The target was a peptide-methionine (R)-S-oxide reductase from Bacteroidota (possibly just one domain of it), an enzyme of the kind that repairs oxidized methionine. The site was mostly loops, with a little strand and helix, and mixed acidic, polar and hydrophobic side chains.

Target sequence: MKFIAMLLALSSLQMCSQVKQPTNSQKMENSTAKNNPYYSRTDRTKLNVPNTEWKKILSPEVYAIAREADTERPFTGKYNEFDELGEYYCTVCGNHLFRSDSKFSSTCGWPSFFEADKEGVAYHRDSSHGMERIEVVCKRCDSHLGHVFNDGPPPTGMRYCMNSVSLDFVGDSEK

Starting design, a 72-residue minibinder: MTLAELKRLGETDLDYRLLFFDAQNIAINDYFLSPEGPAKTEAKRRAYRRLRAKYRRKYERLKAKIARRDAA

The two are predicted to dock like this:
């Protein structure tokens, strides 16, 4: 599944770069951040918020992926072929997760990082879909981020394969 | 220039930080294409060669920009 989808979607990437949304170039309003009292890029205190509350706050797409562990389709996420320098935070709660310095291009169809913020993520065994994988969740709010594999590059040998919907990017030029 | 040197220069210079990012992606794709790397099929090797070429073009373009910026 993973490698086959990666190969097929490589051709799709070239087509996706041509999708230039005339009217669909609207910047995502930061509406979830505006209407989300739990979002903080500086407060890393563990959250214990029930999913019934998150469902009121989060968009259906974010809720499905981050709280119900759905997976975005390969090659569709906004950070898949995204090379901007900056920091990646949890879409749900604002906790810091990755630096752009560890981001690399792969052929898997999702944004890939070789190293996570050690204070940003936690891990669970995942036996779903007939596979043994290691799930990566946000350490602050437990939202599903994606999975980590040991087929990554030096220096870590790790490949954090993340859903773009679970990530909120802040560019270095916005500092 | 080495990756370590580029990383150090990028700590205080955004152009060098981006140059480091491009150089790192070239090195990662070199690893993936190496005998020790995971790219074992011709389809995967073509894909990684394409990515490496992309970052090599970005690297050379930015390197030239920095040289013009720094020319005295």
């Amino acid at each position: 599944m993973k490698f086959i989808a990666m190969l097929l979607a490589l051709s799709s990437l070239q087509m996706c770069s041509q999708v230039k949304q005339p009217t669909n170039s609207q910047k995502m309003e930061n509406s979830t951040a505006k209407n989300n009292p739990y979002y903080s890029r500086t407060d890393r205190t563990k959250l214990n918020v029930p999913n019934t509350e998150w469902k009121k706050i989060l968009s259906p797409e974010v809720y499905a992926i981050a709280r119900e562990a759905d997976t975005e389709r390969p090659f569709t996420g906004k950070y898949n072929e995204f090379d901007e320098l900056g920091e990646y935070y949890c879409t749900v709660c604002g906790n810091h997760l990755f630096r752009s310095d560890s981001k690399f291009s792969s052929t898997c169809g999702w944004p890939s990082f070789f190293e996570a913020d050690k204070e940003g993520v936690a891990y669970h065994r995942d036996s779903s879909h007939g596979m043994e994988r290691i799930e990566v969740v946000c350490k602050r709010c437990d939202s599903h981020l994606g999975h980590v594999f040991n087929d990554g590059p030096p220096p870590t040998g790790m490949r954090y394969c993340m859903n773009s919907v679970s990530l909120d990017f802040v560019g270095d030029s916005e500092k | 220039m080495t990756l370590a040197e580029l990383k150090r220069l990028g700590e205080t210079d955004l152009d060098y930080r981006l140059l480091f990012f491009d150089a790192q992606n070239i090195a990662i794709n070199d690893y993936f294409l190496s005998p020790e790397g995971p790219a074992k099929t011709e389809a995967k090797r073509r894909a990684y060669r394409r990515l490496r070429a992309k970052y090599r073009r970005k690297y050379e373009r930015l390197k030239a920009k920095i040289a013009r910026r720094d020319a005295a």

Every structure and outcome here came from computation, with nothing measured at the bench. The binder met the target through its second and third helices. Each variant was built on the current lead, the best design up to that point, and compared with it.

The first variant was Phe32Ile, in the binder's helix 2, where the phenylalanine packed against the target's Phe104 and Pro153. Here the change lowered predicted binding sharply. The model found no reliable placement for the binder. Isoleucine is hydrophobic too, but probably lacked the reach and flat face to cover those rings.

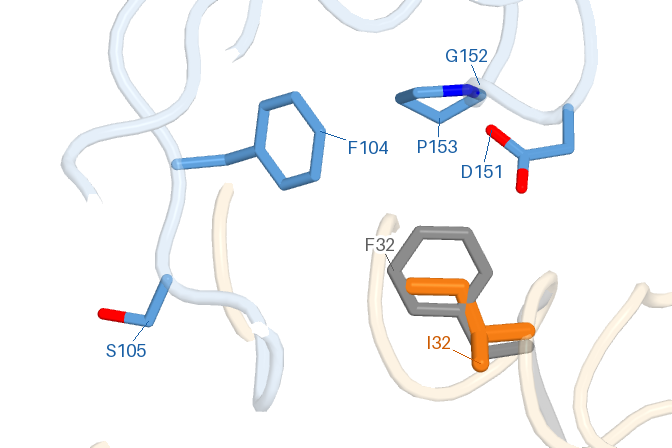
Phe32Ile near the target's Phe104 and Pro153, with the old side chain gray, the new one orange and target residues blue. Here and below, any dashes link polar atoms that lie close in one sampled model; a bond that most other predictions lack is treated as absent in the text.

Ile28Trp, a turn earlier, replaced a side chain nestled among the target's Phe104, Phe114 and Pro153. It left the modelled hold on the target much looser, with no trustworthy pose. The bulky indole was likely too big for a space that isoleucine already filled.

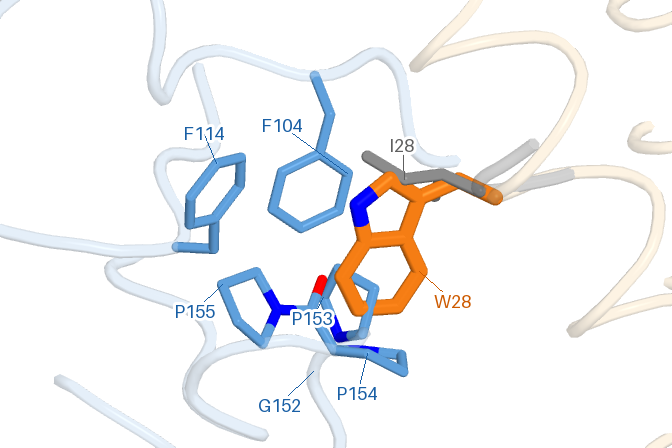
Ile28Trp laid onto the earlier design's pose, with the target's Phe104, Phe114 and Pro153.

Leu18Trp, also in helix 2, enlarged a residue that rested on the target's Leu85. It was unfavorable for predicted binding. The binder's position became uncertain, so I can only suggest that a large, rigid ring fitted poorly there.

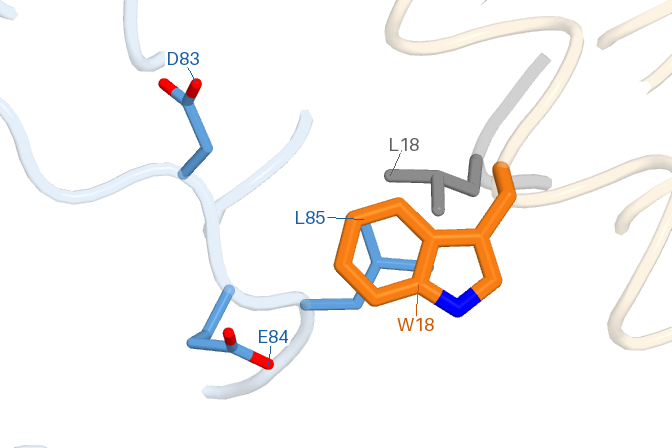
Leu18Trp beside the target's Asp83, Glu84 and Leu85.

Ala47Val altered a helix 3 residue that only grazed the target's Thr107. The prediction was that it left binding about unchanged. Valine did pack against Thr107, but the binder's Tyr55 stopped packing on the target's Ser105, and the two effects may have cancelled. Ala47 stayed.

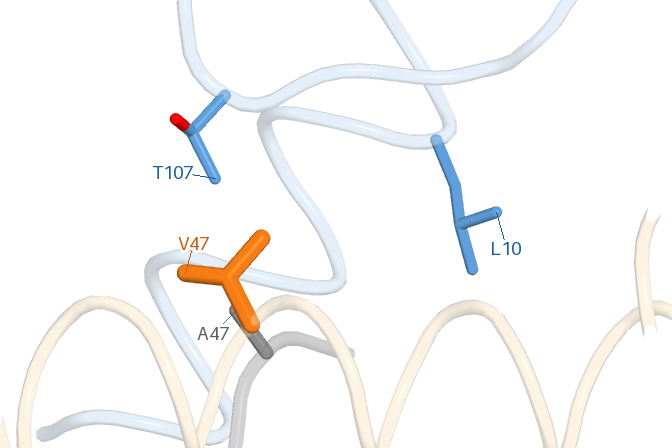
Ala47Val with the target's Thr107 and Leu10.

Gln24Ile changed a helix 2 residue that hydrogen-bonded to the backbone of the target's Asp101 and lay against Phe114. Owing to this change, the modelled complex weakened, and no dependable pose emerged. Isoleucine's side chain cannot hydrogen-bond, so it presumably left that backbone without a partner.

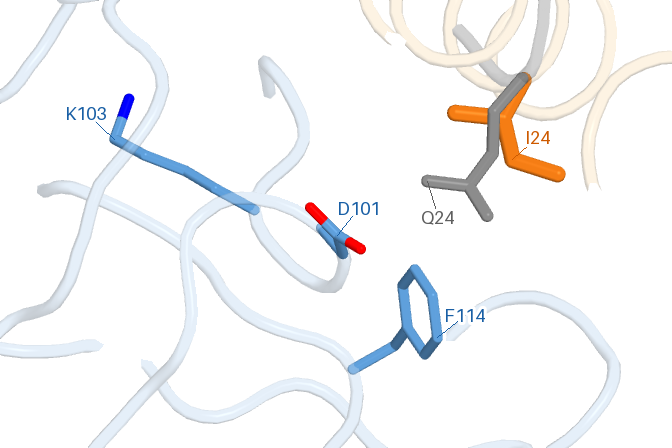
Gln24Ile near the target's Asp101, Lys103 and Phe114.

Gln24Glu swapped the same glutamine for an acid of nearly identical shape. This variant was predicted to be a far worse binder than the current lead, again without a convincing pose. Glutamate lacks the amide's hydrogen-bond donor and would bring negative charge close to Asp101. Both results at this position suggested that the donor mattered.

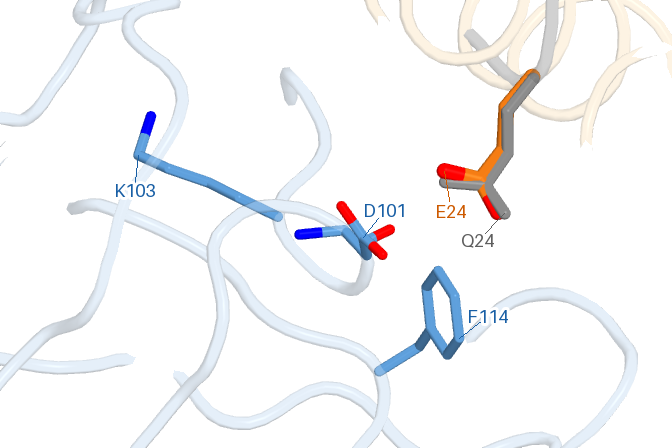
Gln24Glu near the target's Asp101, Lys103 and Phe114.

Leu18Arg put a long, positive side chain where leucine had touched the target's Leu85. Here the change raised predicted binding greatly, and the variant became the current lead. Arginine still packed on Leu85, but also hydrogen-bonded to the backbone of Asp83 and formed a salt bridge with Glu84. A flexible hydrocarbon stem with a charged tip apparently suited this partly greasy, partly acidic loop. The gain came even though the binder's Lys54 lost its salt bridge to Asp83 and Tyr55 lost its packing on Asp83 and Ser105.

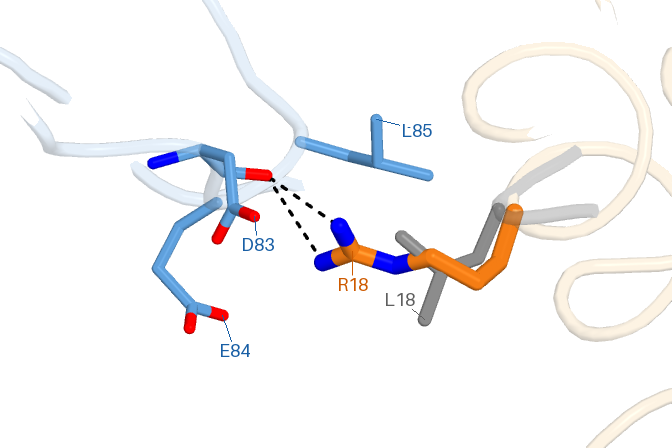
Leu18Arg with the target's Asp83, Glu84 and Leu85.

Phe32Asn put a small polar residue in place of the ring that lay on the target's Phe104 and Pro153. It left the predicted grip looser than the current lead's. Asparagine merely brushed Ser105, and the binder's Tyr55 lost its hydrogen bond to that serine, although Lys54 regained Asp83. As with isoleucine, losing the aromatic cover was the likely cost.

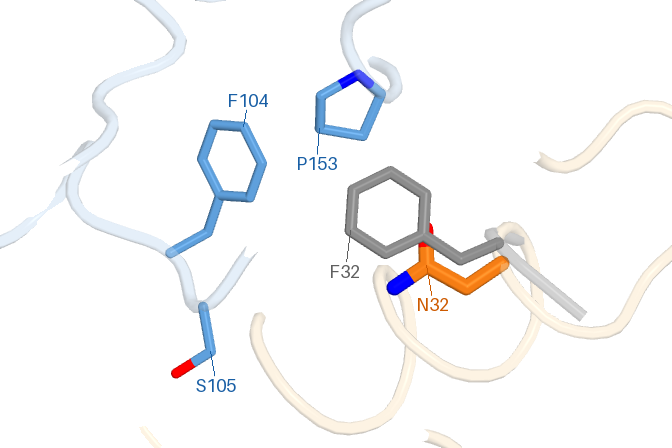
Phe32Asn with the target's Phe104, Ser105 and Pro153.

Phe21Trp enlarged a helix 2 ring that sat against the target's Asp83 and Leu85. The change was computed to be unfavorable for binding. Yet tryptophan kept that packing, reached Asp101 and Lys103, and hydrogen-bonded to the backbone of Ser100 and Lys103. The binder's Tyr55 regained packing on Ser105 but lost its hydrogen bond to Asp83. These contacts did not readily explain the result, a reminder that touching more of the target need not help.

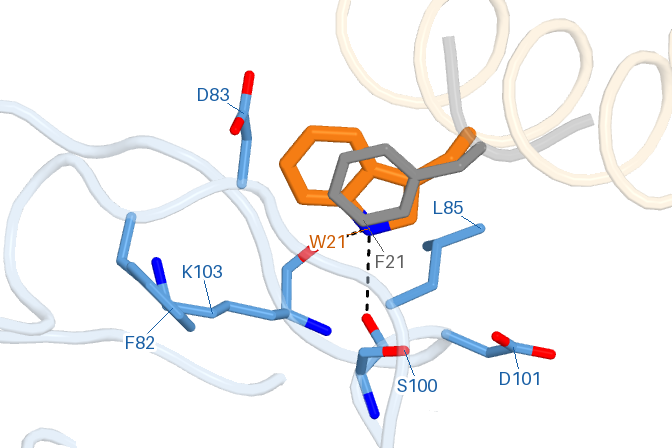
Phe21Trp among the target's Asp83, Leu85, Ser100, Asp101 and Lys103.

Arg18His shortened the binder residue that engaged the target's Asp83 backbone, Glu84 and Leu85. Going by the model, it weakened binding. Histidine kept only the Leu85 packing, probably because it is shorter and mostly uncharged. The binder's Lys54 and Tyr55 recovered contacts with Asp83, which evidently did not make up the difference.

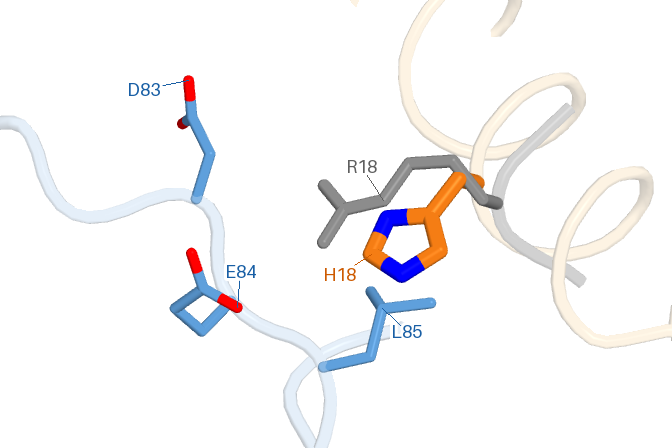
Arg18His beside the target's Asp83, Glu84 and Leu85.

Arg17Gln removed the charge from the neighboring helix 2 arginine, which packed on the target's Leu85 and formed salt bridges with Asp101 and Asp172, while lying near the like-charged Arg99. With this change, the predicted complex weakened severely. Glutamine held on to Leu85 alone. The salt bridges seemed to be worth much more than any relief from repulsion by Arg99.

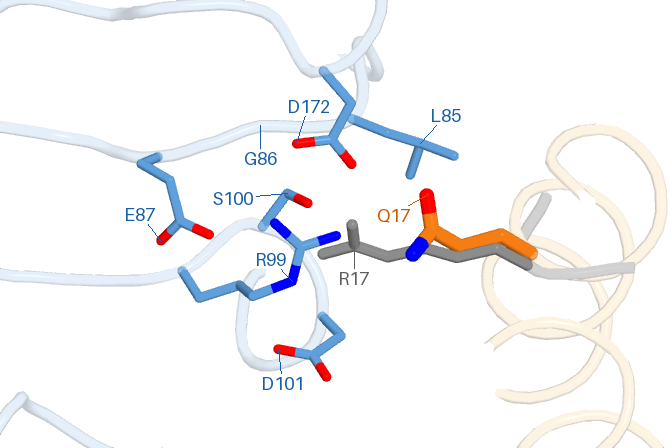
Arg17Gln with the target's Leu85, Arg99, Asp101 and Asp172.

Tyr48Leu, in helix 3, replaced a tyrosine that both packed against and hydrogen-bonded to the target's Thr107. The variant was modelled as a worse binder than the current lead. Leucine made no lasting contact with the target, plausibly because it had neither the length nor the hydroxyl to engage this polar loop.

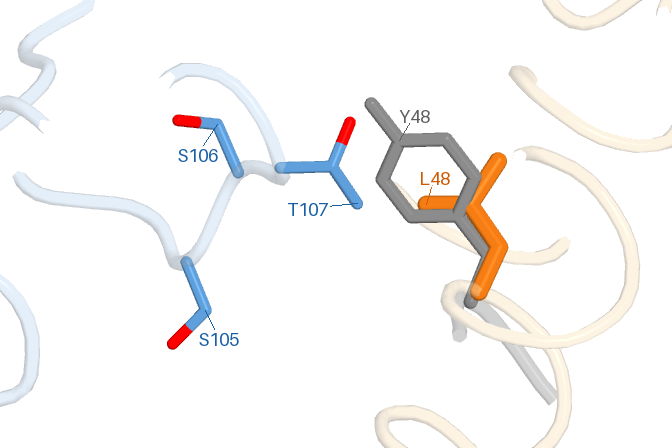
Tyr48Leu near the target's Ser105, Ser106 and Thr107.

Asn29Met changed a helix 2 residue that had no consistent contact with the target. Here predicted binding rose, and this variant became the current lead. Methionine itself only skimmed the target's Ser105, but the binder's Tyr48 now packed on Ser106, while Lys54 and Tyr55 recovered their salt bridge and packing, respectively, with Asp83. The benefit may have been indirect, with methionine helping helix 3 settle against the target.

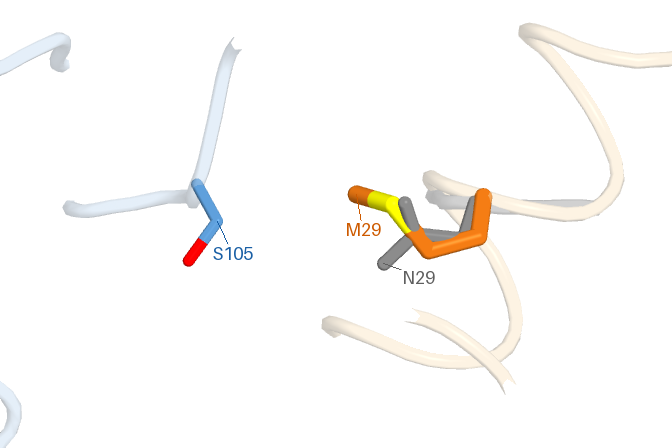
Asn29Met beside the target's Ser105.

Glu42Pro altered a helix 3 position with no regular partner on the target. It left the computed hold about as it was. Proline made no stable contact either, and although it often disrupts helices, it appeared to be tolerated here. The current lead kept Glu42.

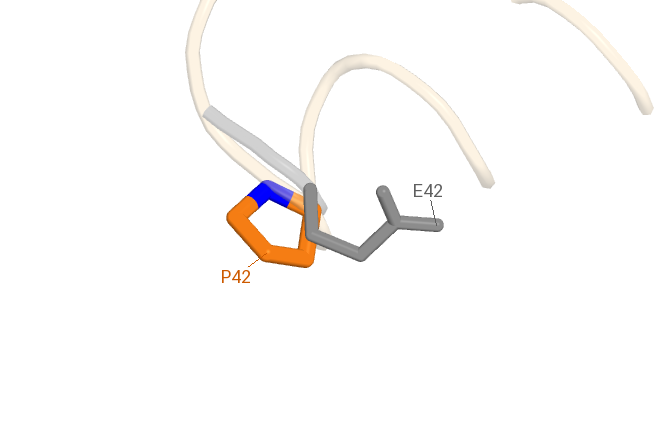
Glu42Pro, with no target residue close enough to be drawn.

Leu51Phe put an aromatic ring on helix 3 where leucine packed against the target's Ser105. It was favorable for predicted binding and was carried into the current lead. Phenylalanine covered Ser106 as well as Ser105. Elsewhere on the binder, Met29 now packed properly on Ser105, and Asn25 and Tyr48 gained hydrogen bonds to the backbone of the target's Lys103 and Thr107, respectively. The broader side chain probably seated the whole loop more snugly.

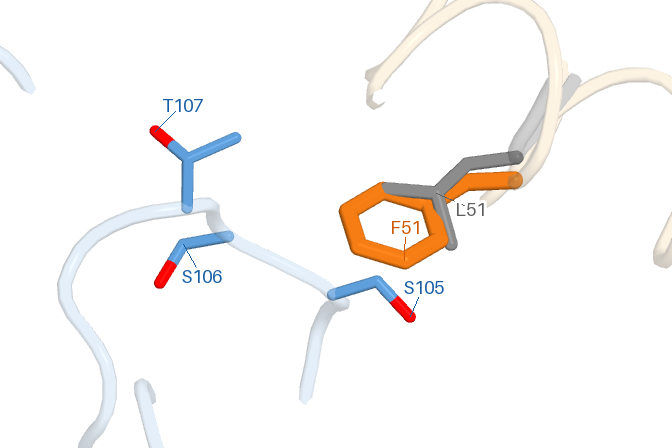
Leu51Phe with the target's Ser105, Ser106 and Thr107.

Asp15Ala removed a negative charge from helix 2, at a position that did not steadily touch the target. My reading of the prediction was that binding stayed essentially unchanged. Alanine also stayed clear of the target, so the charge was probably too distant to matter, and the change was not kept.

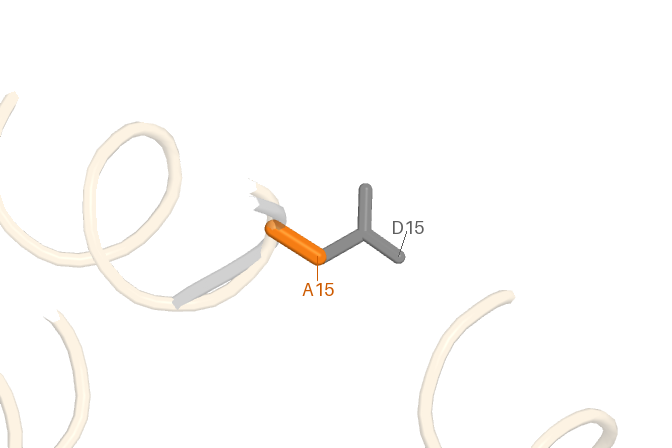
Asp15Ala, with the old binder laid onto the new pose and no target residue close enough to be drawn.

Arg18Ile placed a branched hydrophobic residue at binder position 18. In the current lead, arginine there hydrogen-bonded to the target's Asp83 backbone and packed on Leu85, though the Glu84 salt bridge was no longer seen. Owing to the change, the modelled complex weakened greatly. The binder shifted its pose, and isoleucine had no persistent target contact. Among the residues tried here, arginine seemed uniquely able to lie on Leu85 while reaching the backbone beyond it.

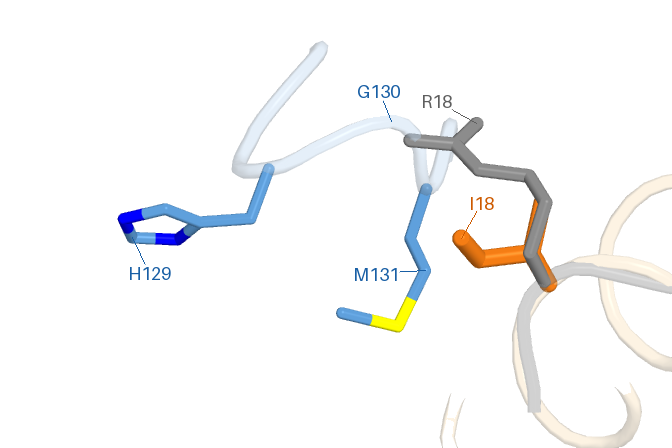
Arg18Ile, with the old binder laid onto the new pose, and the target's His129, Gly130 and Met131.

The best design overall carried Leu18Arg, Asn29Met and Leu51Phe. It was predicted to bind far better than the starting design, with a confidently modelled interface.

Final sequence: MTLAELKRLGETDLDYRRLFFDAQNIAIMDYFLSPEGPAKTEAKRRAYRRFRAKYRRKYERLKAKIARRDAA

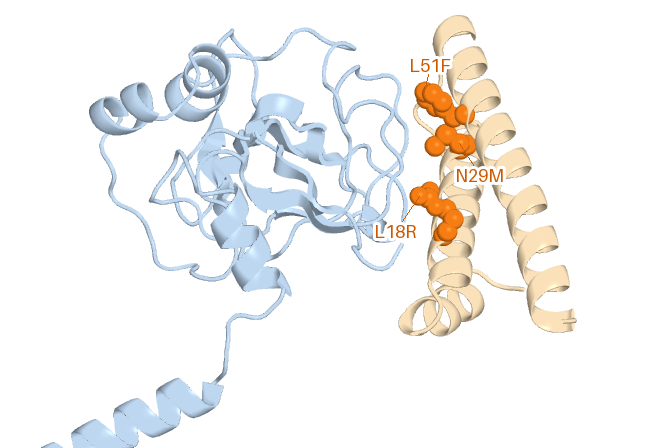
The whole final complex, with the target pale blue, the binder pale orange and the side chains that differ from the start as orange spheres.

For this target, the predictions favored positive charge facing the acidic residues around Leu85. That meant binder Arg17 for the target's Asp101 and Asp172, and Arg18 for the Asp83 backbone, with both resting on Leu85. Glutamine at 17 and histidine, isoleucine, leucine or tryptophan at 18 all fared less well. Further along helix 2, the models preferred phenylalanine to tryptophan at 21, and a neutral hydrogen-bond donor, glutamine, to isoleucine or glutamate at 24.

The target's hydrophobic patch of Phe104, Phe114 and Pro153 appeared to call for a close fit: a medium aliphatic side chain at binder position 28 and an aromatic ring at 32. Enlarging the former or shrinking the latter looked best avoided. Along the target's Ser105 to Thr107 loop, the predictions favored methionine at 29, tyrosine at 48 and phenylalanine at 51. The binder's Asn25, Tyr31, Lys54, Tyr55 and Lys58 also made contacts but were never varied, so their needs remained untested, while the changes tried at 15, 42 and 47 made little predicted difference.